The surface this binder covers is made almost entirely of β-strands, where nonpolar and aromatic side chains lie among charged ones. It belongs to the target, Coenzyme Q-binding protein COQ10 START domain-containing protein.

Target sequence: MILVERSAHVVAPVEAVWDVVQRAEQLPAWLAGVRAAEVLSGEGFGRRQLVQAGRGAAHEAEVIAYQEPTLIGWRERARGAGARAEARTEIYVQLTPDEEEGGTVVRLIVVRWPAGPVKAALLRLGLRRVGADLEDSLARLTDLAAVG

The starting design is a minibinder of 94 residues: SNEFPYYRLINLIRRDEEGRTIGVVYVRPAAGYQNEEGYEELERLVREAEEEAQREFEGRVEVEREGEYLVLYMENLDFYRRFLEVLQRLLAQQ

Modelled complex:
């Protein structure tokens, strides 16, 4: 398992940030690497969605964590079998209101479950890029949420 | 709220593969403390927090080692919330 986490303070109320981050169709606007996303079915827990990262095929994902207005997370459906399987990826967005200073602390978490030691090693080589992407995503979210 | 001198902790609530809602904690020793003694101490603190939470709620902590992390799974959410409260207190006291 490989876990990368970044956080930032966003100058917006938690409900305004929630309205952005919980919408699948908004993911391309702020989450780095997402080109397109759409809801297939459902709401909250068990919501199914398509997410296209980069120029690759879209991945089906399911919302596996949902607590309005503080937590949303989804799991990308793993493709392939055995040693050729793609790493299972989970993404979580946690919001904590900052009652003392105002605004919202936003925490982005990416968890990856590689199929074997070779894929795990390849993912570790990319950790700096994942961290930079999370920081970029938080910066975009800050700009997007501030308009509200 | 997850800042500890010698540990790093991430906690969340999610569904498992069977659709049940579970509590999950990802916890590790901080960089520089990721040795045999550091993991042994962390597991001791996890079991101490488990024992304290069990005084109030039915539950147990399933522990898996995954790379740098101990991954803690809990099926009872009341137990999870009490366990997390105790564990965070213990980690802050280190």
């Amino acid at each position: 398992m490989i876990l990368v986490e970044r956080s930032a303070h966003v100058v917006a109320p938690v409900e305004a940030v929630w309205d952005v981050v919980q919408r699948a169709e908004q993911l391309p606007a702020w989450l780095a690497g997402v080109r397109a996303a759409e809801v297939l079915s459902g709401e909250g827990f068990g919501r199914r969605q398509l997410v296209q990262a980069g120029r690759g095929a879209a991945h089906e994902a399911e919302v596996i964590a949902y607590q309005e207005p503080t937590l949303i997370g989804w799991r990308e459906r793993a493709r392939g079998a055995g040693a050729r399987a793609e790493a299972r990826t989970e993404i979580y967005v946690q919001l904590t209101p900052d009652e003392e200073e105002g605004g919202t602390v936003v925490r982005l978490i990416v968890v990856r479950w590689p199929a074997g030691p070779v894929k795990a090693a390849l993912l570790r080589l990319g950790l700096r890029r994942v961290g930079a992407d999370l920081e970029d995503s938080l910066a975009r979210l800050t700009d997007l949420a501030a308009v509200g | 709220s997850n800042e500890f001198p010698y540990y790093r902790l991430i906690n969340l609530i999610r569904r498992d593969e069977e659709g049940r809602t579970i509590g999950v904690v990802y916890v590790r020793p901080a960089a520089g403390y990721q040795n045999e003694e550091g993991y042994e101490e962390l597991e001791r603190l996890v079991r101490e927090a488990e024992e304290e939470a069990q005084r109030e709620f039915e539950g147990r902590v399933e522990v898996e080692r995954e790379g740098e992390y101990l991954v803690l799974y809990m099926e009872n959410l009341d137990f999870y919330r009490r366990f997390l409260e105790v564990l965070q207190r213990l980690l802050a006291q280190q």

All structures and binding effects here are computed, and it would take experiments to confirm them. Each round makes one or more substitutions in the parent, the best design so far, and is judged against it.

Binder Ile10 rests against target Leu3, Glu5 and Ile109, while binder Arg15 lies on target Phe45 and pairs its backbone with that of Ile64. What do I10M and R15K do together?

Predicted binding is much weaker, and the parent stays. The variant cannot be placed reliably on the target. Both substitutions preserve chemical class, so side-chain shape may matter, though neither can be blamed individually.

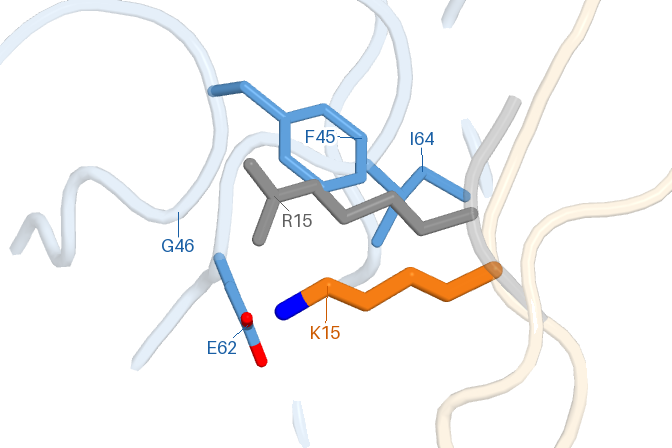
R15K near target Phe45 and Ile64, with the old side chain gray, the new one orange and target residues blue. Only one of the repeated predictions is pictured each time, with dashes for its possible hydrogen bonds; a bond that most other predictions lack is treated as absent in the text.

Target Tyr92 touches binder Leu12 and Arg14. That arginine also meets target Ile64 and Ala65, and binder Glu17 forms salt bridges with target Arg75 and Arg88. How do L12T, R14I and E17D fare?

This variant is predicted to bind far more weakly and is dropped. No dependable arrangement of the complex emerges. All three side chains become shorter, so they may no longer reach their partners.

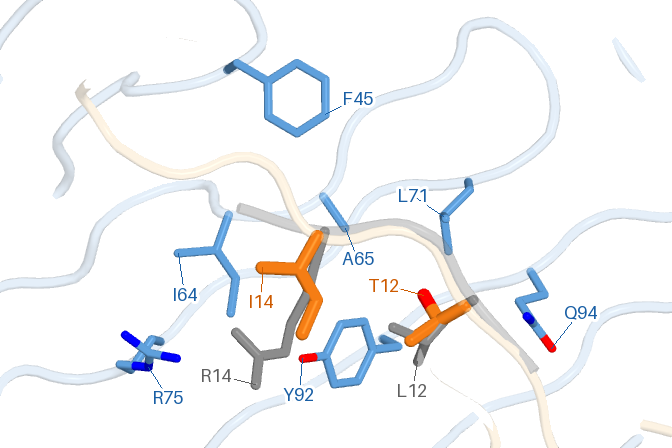
R14I and L12T, overlaid on the parent's pose, near target Ile64, Ala65 and Tyr92.

Binder Ser1, at the start of the chain, has no lasting contact with the target. Does S1Q change anything?

Predicted binding is essentially unchanged, so the parent is retained. Gln1 finds no partner either. Binder Arg14 loses its contact with target Tyr92, and binder Glu17 its salt bridge to target Arg75, suggesting that neither interaction is indispensable.

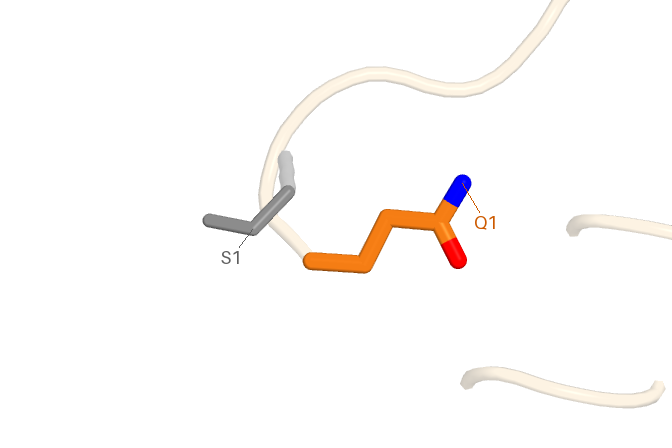
S1Q, with no target residue close enough to draw.

Glu41, in the binder's first helix, also lacks a steady target partner. What follows from reversing its charge with E41R?

The variant is predicted to bind more tightly and becomes the parent. Arg41 does not engage the target, so direct contacts cannot explain the gain.

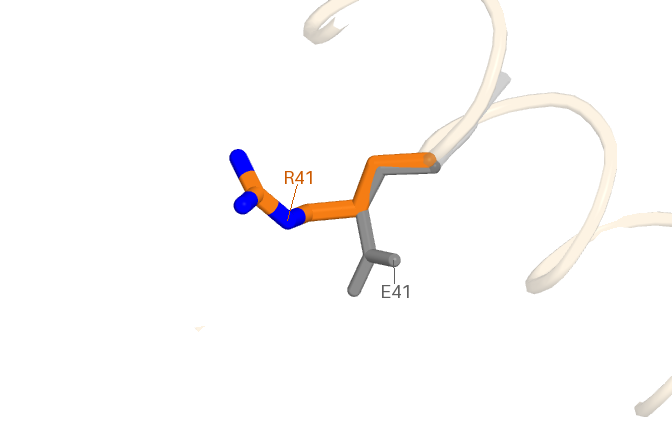
E41R, with no target residue in range.

The backbone of binder Asn11 hydrogen-bonds to target Gln94. Binder Arg14 lies across target Ile64, Ala65 and Tyr92, close to Arg75, and binder Tyr26, on the second strand, covers target Met1 and Leu3. What happens with N11A, R14E and Y26F?

Predicted binding falls steeply, and the set is discarded. The binder's position becomes uncertain. Glutamate might seem a better neighbor for target Arg75, but any attraction is perhaps outweighed by lost arginine packing or by the other two substitutions.

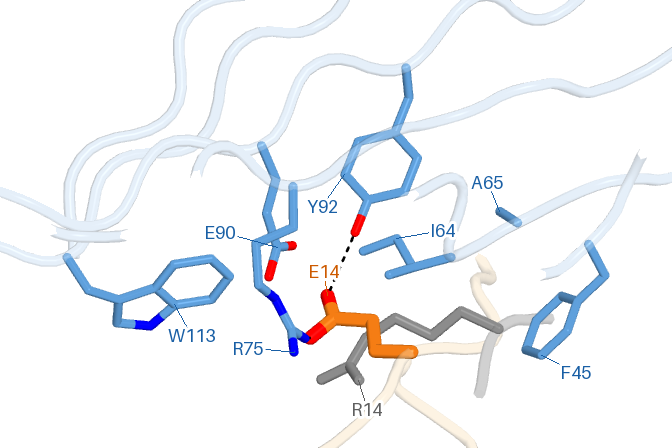
R14E among target Ile64, Ala65, Arg75, Glu90 and Tyr92.

Val71, on the binder's third strand, touches target Met1. How does V71P turn out?

Predicted binding is stronger, and Pro71 is carried forward. It still touches Met1, while binder Arg14 gains a hydrogen bond to target Tyr92 and binder Glu66 stops leaning on target Met1 and Trp113. Proline often disrupts strands, but here its constrained backbone may shift the fit favorably.

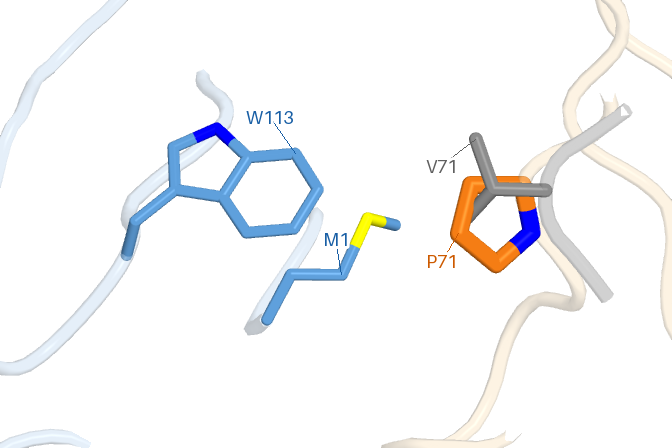
V71P beside target Met1 and Trp113.

Binder Tyr69 reaches from a loop to target Leu3, and binder Asn11 makes its backbone bond to target Gln94. What is the effect of N11S with Y69P?

The pair is predicted to bind much more weakly, leaving the parent in place. There is no trustworthy model of the new contacts. Replacing an aromatic ring with proline could remove packing and distort the loop, although Ser11 may contribute too.

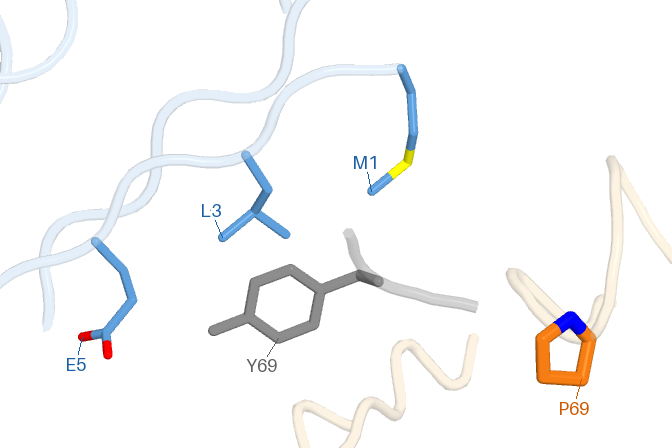
Y69P, superimposed on the parent's pose, with target Met1, Leu3 and Glu5.

Neither Tyr33, in a binder loop, nor Gly38, in the first helix, consistently meets the target. What comes of Y33R and G38A?

Together they strengthen predicted binding, and both join the parent. The new residues also stay out of the interface, so contacts offer no explanation. Alanine favors helices more than glycine does and might steady the fold, but its effect is not isolated.

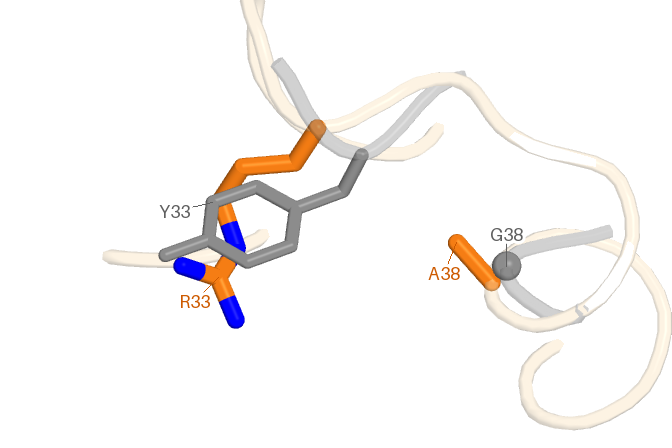
Y33R and G38A, with no target residue near enough to show.

Binder Ile10 now nestles among target Leu3, Glu5, Arg107 and Ile109. Next to it, Asn11 bonds to target Gln94, while binder Ser1 remains free. How do S1N, I10T and N11D compare with the parent?

Predicted binding is far weaker, and none is kept. Asn1 stays free, Thr10 retains Leu3 and Ile109 and hydrogen-bonds to Glu5, and Asp11 trades the Gln94 bond for a salt bridge with Arg107. Binder Tyr26 and Glu66 also pick up target Trp113, and binder Tyr69 reaches target Met1. These additions apparently fail to repay the loss of isoleucine's nonpolar bulk, the backbone bond, or both.

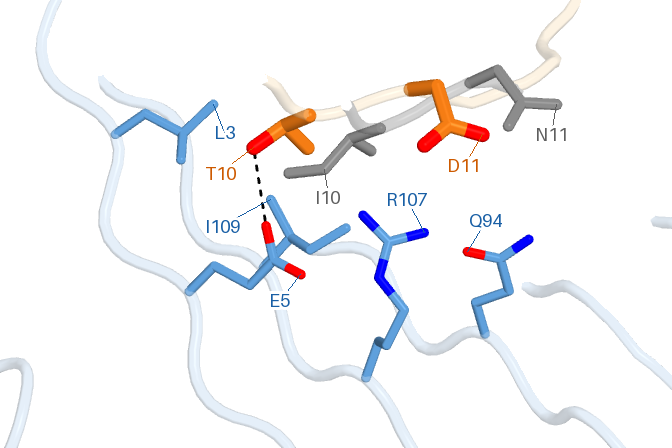
I10T and N11D with target Leu3, Glu5, Gln94, Arg107 and Ile109.

Binder Leu12 sits against target Tyr92, whereas Gln34, in a binder loop, has no regular partner. Where do L12I and Q34M lead?

The design is predicted to bind more weakly and is set aside. Ile12 still meets Tyr92, and Met34 makes no steady contact. However, target Arg107 loses both its hydrogen bond with the backbone of binder Leu9 and its packing with binder Ile10. Isoleucine branches closer to the backbone and may nudge the strand, though Q34M could also play a part.

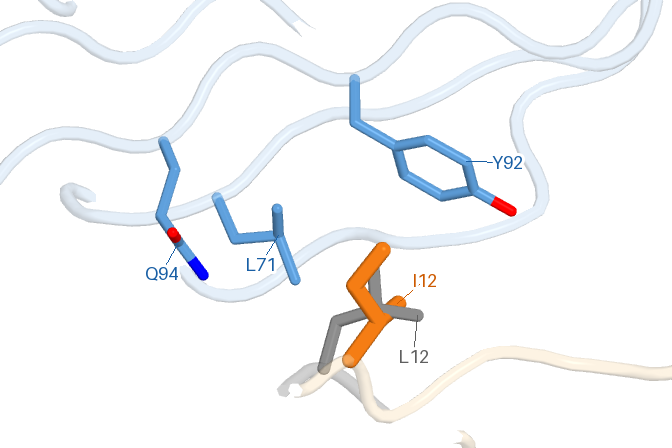
L12I near target Leu71, Tyr92 and Gln94.

From a binder loop, Glu66 hydrogen-bonds to the backbone of target Met1. Binder Tyr6, in another loop, and Met74, on the third strand, make no sustained target contact. What do Y6N, E66D and M74L bring?

Tighter binding is predicted, and this variant takes over as parent. Asp66 keeps the hydrogen bond and also presses against Met1, as binder Tyr69 now does. Asn6 and Leu74 remain outside the interface. The shorter acid may let the loop settle closer, but the credit belongs to the three as a group.

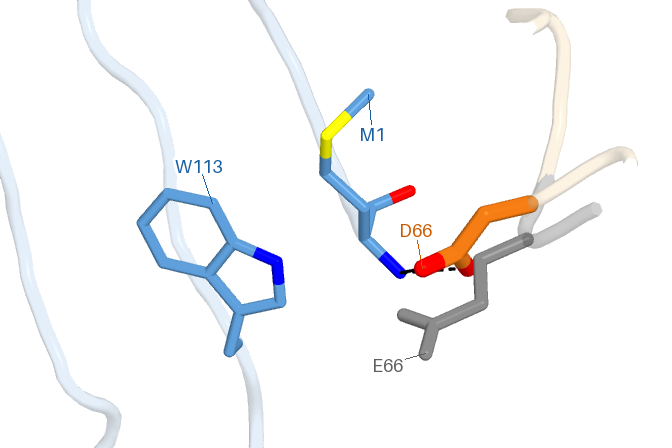
E66D alongside target Met1 and Trp113.

On the binder's first strand, Ile10 fills the patch around target Leu3 and Ile109, Leu12 meets target Tyr92, and Arg15 engages target Phe45 and Ile64. What results from I10E, L12E and R15D?

Predicted binding is much weaker, so the parent stands. The variant has no well-defined placement. Burying acids against largely nonpolar partners is probably costly, and target Glu5 may repel binder Glu10.

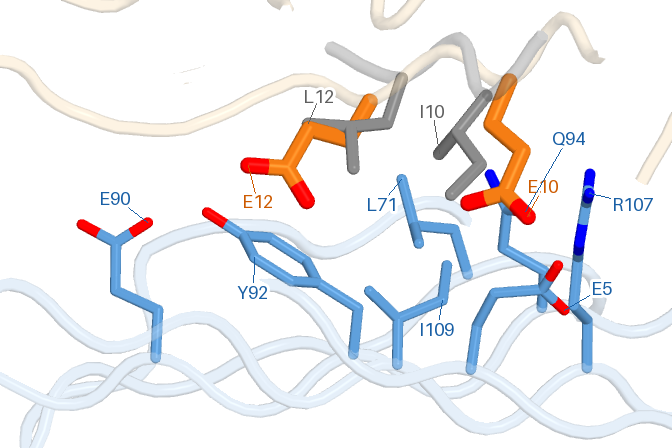
I10E and L12E, laid over the parent's pose, near target Glu5, Tyr92 and Ile109.

Binder Arg15 lies on the ring of target Phe45 and shares a backbone hydrogen bond with target Ile64. How does R15Y perform alone?

It is predicted to bind more weakly and is not adopted. Tyr15 preserves both interactions, while binder Arg14 slips off target Tyr92. That contact also disappears with S1Q at no evident cost, so the contacts do not fully account for this result.

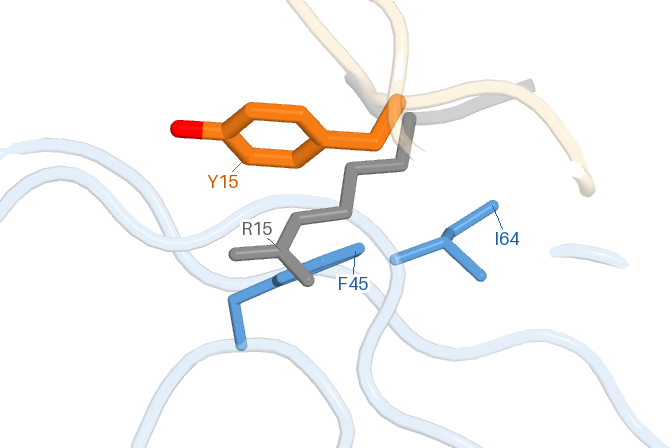
R15Y next to target Phe45 and Ile64.

Binder Ile10 is surrounded by target Leu3, Glu5, Arg107 and Ile109. What does the larger side chain of I10F do there?

Predicted binding weakens sharply, and isoleucine stays. Phe10 keeps Ile109 and reaches target Tyr92 but leaves its other partners, and binder Asn11 loses its backbone bond to target Gln94. The site seems to suit a compact, branched, nonpolar residue, which also fits the rounds containing methionine, threonine and glutamate here.

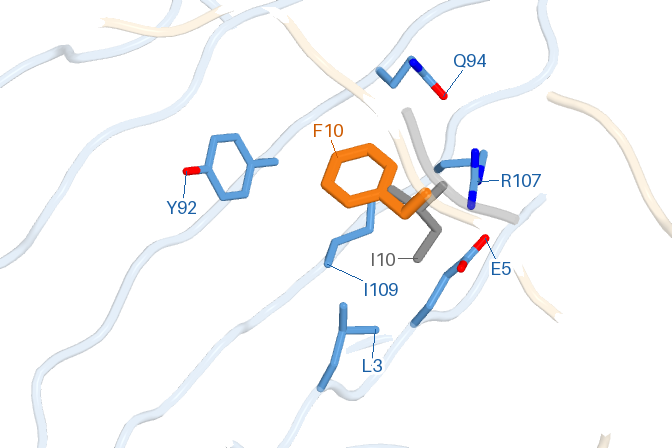
I10F amid target Leu3, Glu5, Tyr92, Gln94, Arg107 and Ile109.

Binder Asp66 touches target Met1 and hydrogen-bonds to its backbone. What happens with D66L?

The variant is predicted to bind far more weakly, so aspartate is retained. Its place on the target is unresolved. Leucine's side chain cannot make the hydrogen bond that both glutamate and aspartate provide, a plausible reason for the loss.

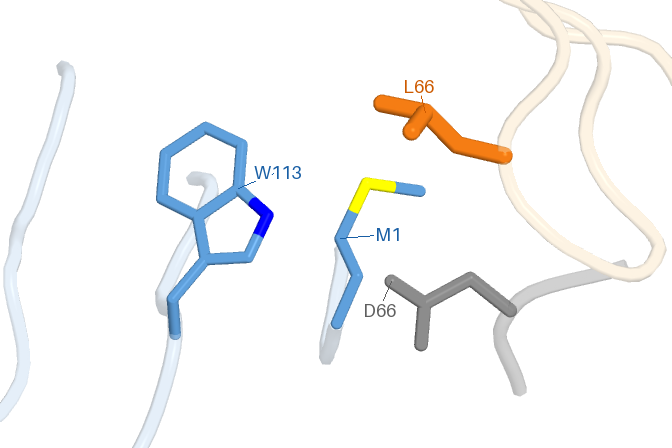
D66L, placed on the parent's pose, by target Met1 and Trp113.

The best design overall carries Y6N, Y33R, G38A, E41R, E66D, V71P and M74L. It is predicted to bind much more tightly than the starting design, and its interface is modelled with confidence.

Final sequence: SNEFPNYRLINLIRRDEEGRTIGVVYVRPAAGRQNEEAYERLERLVREAEEEAQREFEGRVEVERDGEYLPLYLENLDFYRRFLEVLQRLLAQQ

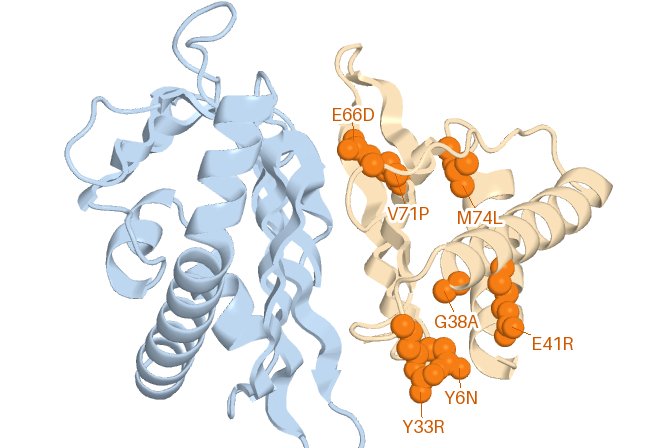
The final complex, with the target pale blue, the binder pale orange and side chains that differ from the start as orange spheres.

The predictions favor a binder whose first strand carries the interface. They prefer compact, nonpolar Ile10 against target Leu3 and Ile109, Leu12 against target Tyr92, and long arginines at 14 and 15 over target Ile64, Ala65 and Phe45. The backbones of binder Leu9, Asn11 and Arg15 bond to target Arg107, Gln94 and Ile64, respectively. Salt bridges flank this stretch, from binder Arg8 to target Glu5 and from binder Glu17 to target Arg88.

Around target Met1 and Leu3, the favored binder offers aromatic Tyr26 and Tyr69, proline at 71 and a short hydrogen-bond acceptor at 66. The predictions argue against a bulky ring at 10, tyrosine at 15 and leucine at 66. Less certainly, since they are tried only in combination, acids along positions 10 to 15 and proline at 69 are disfavored too. Predicted gains come with the first strand left intact, from substitutions near target Met1 or away from the interface.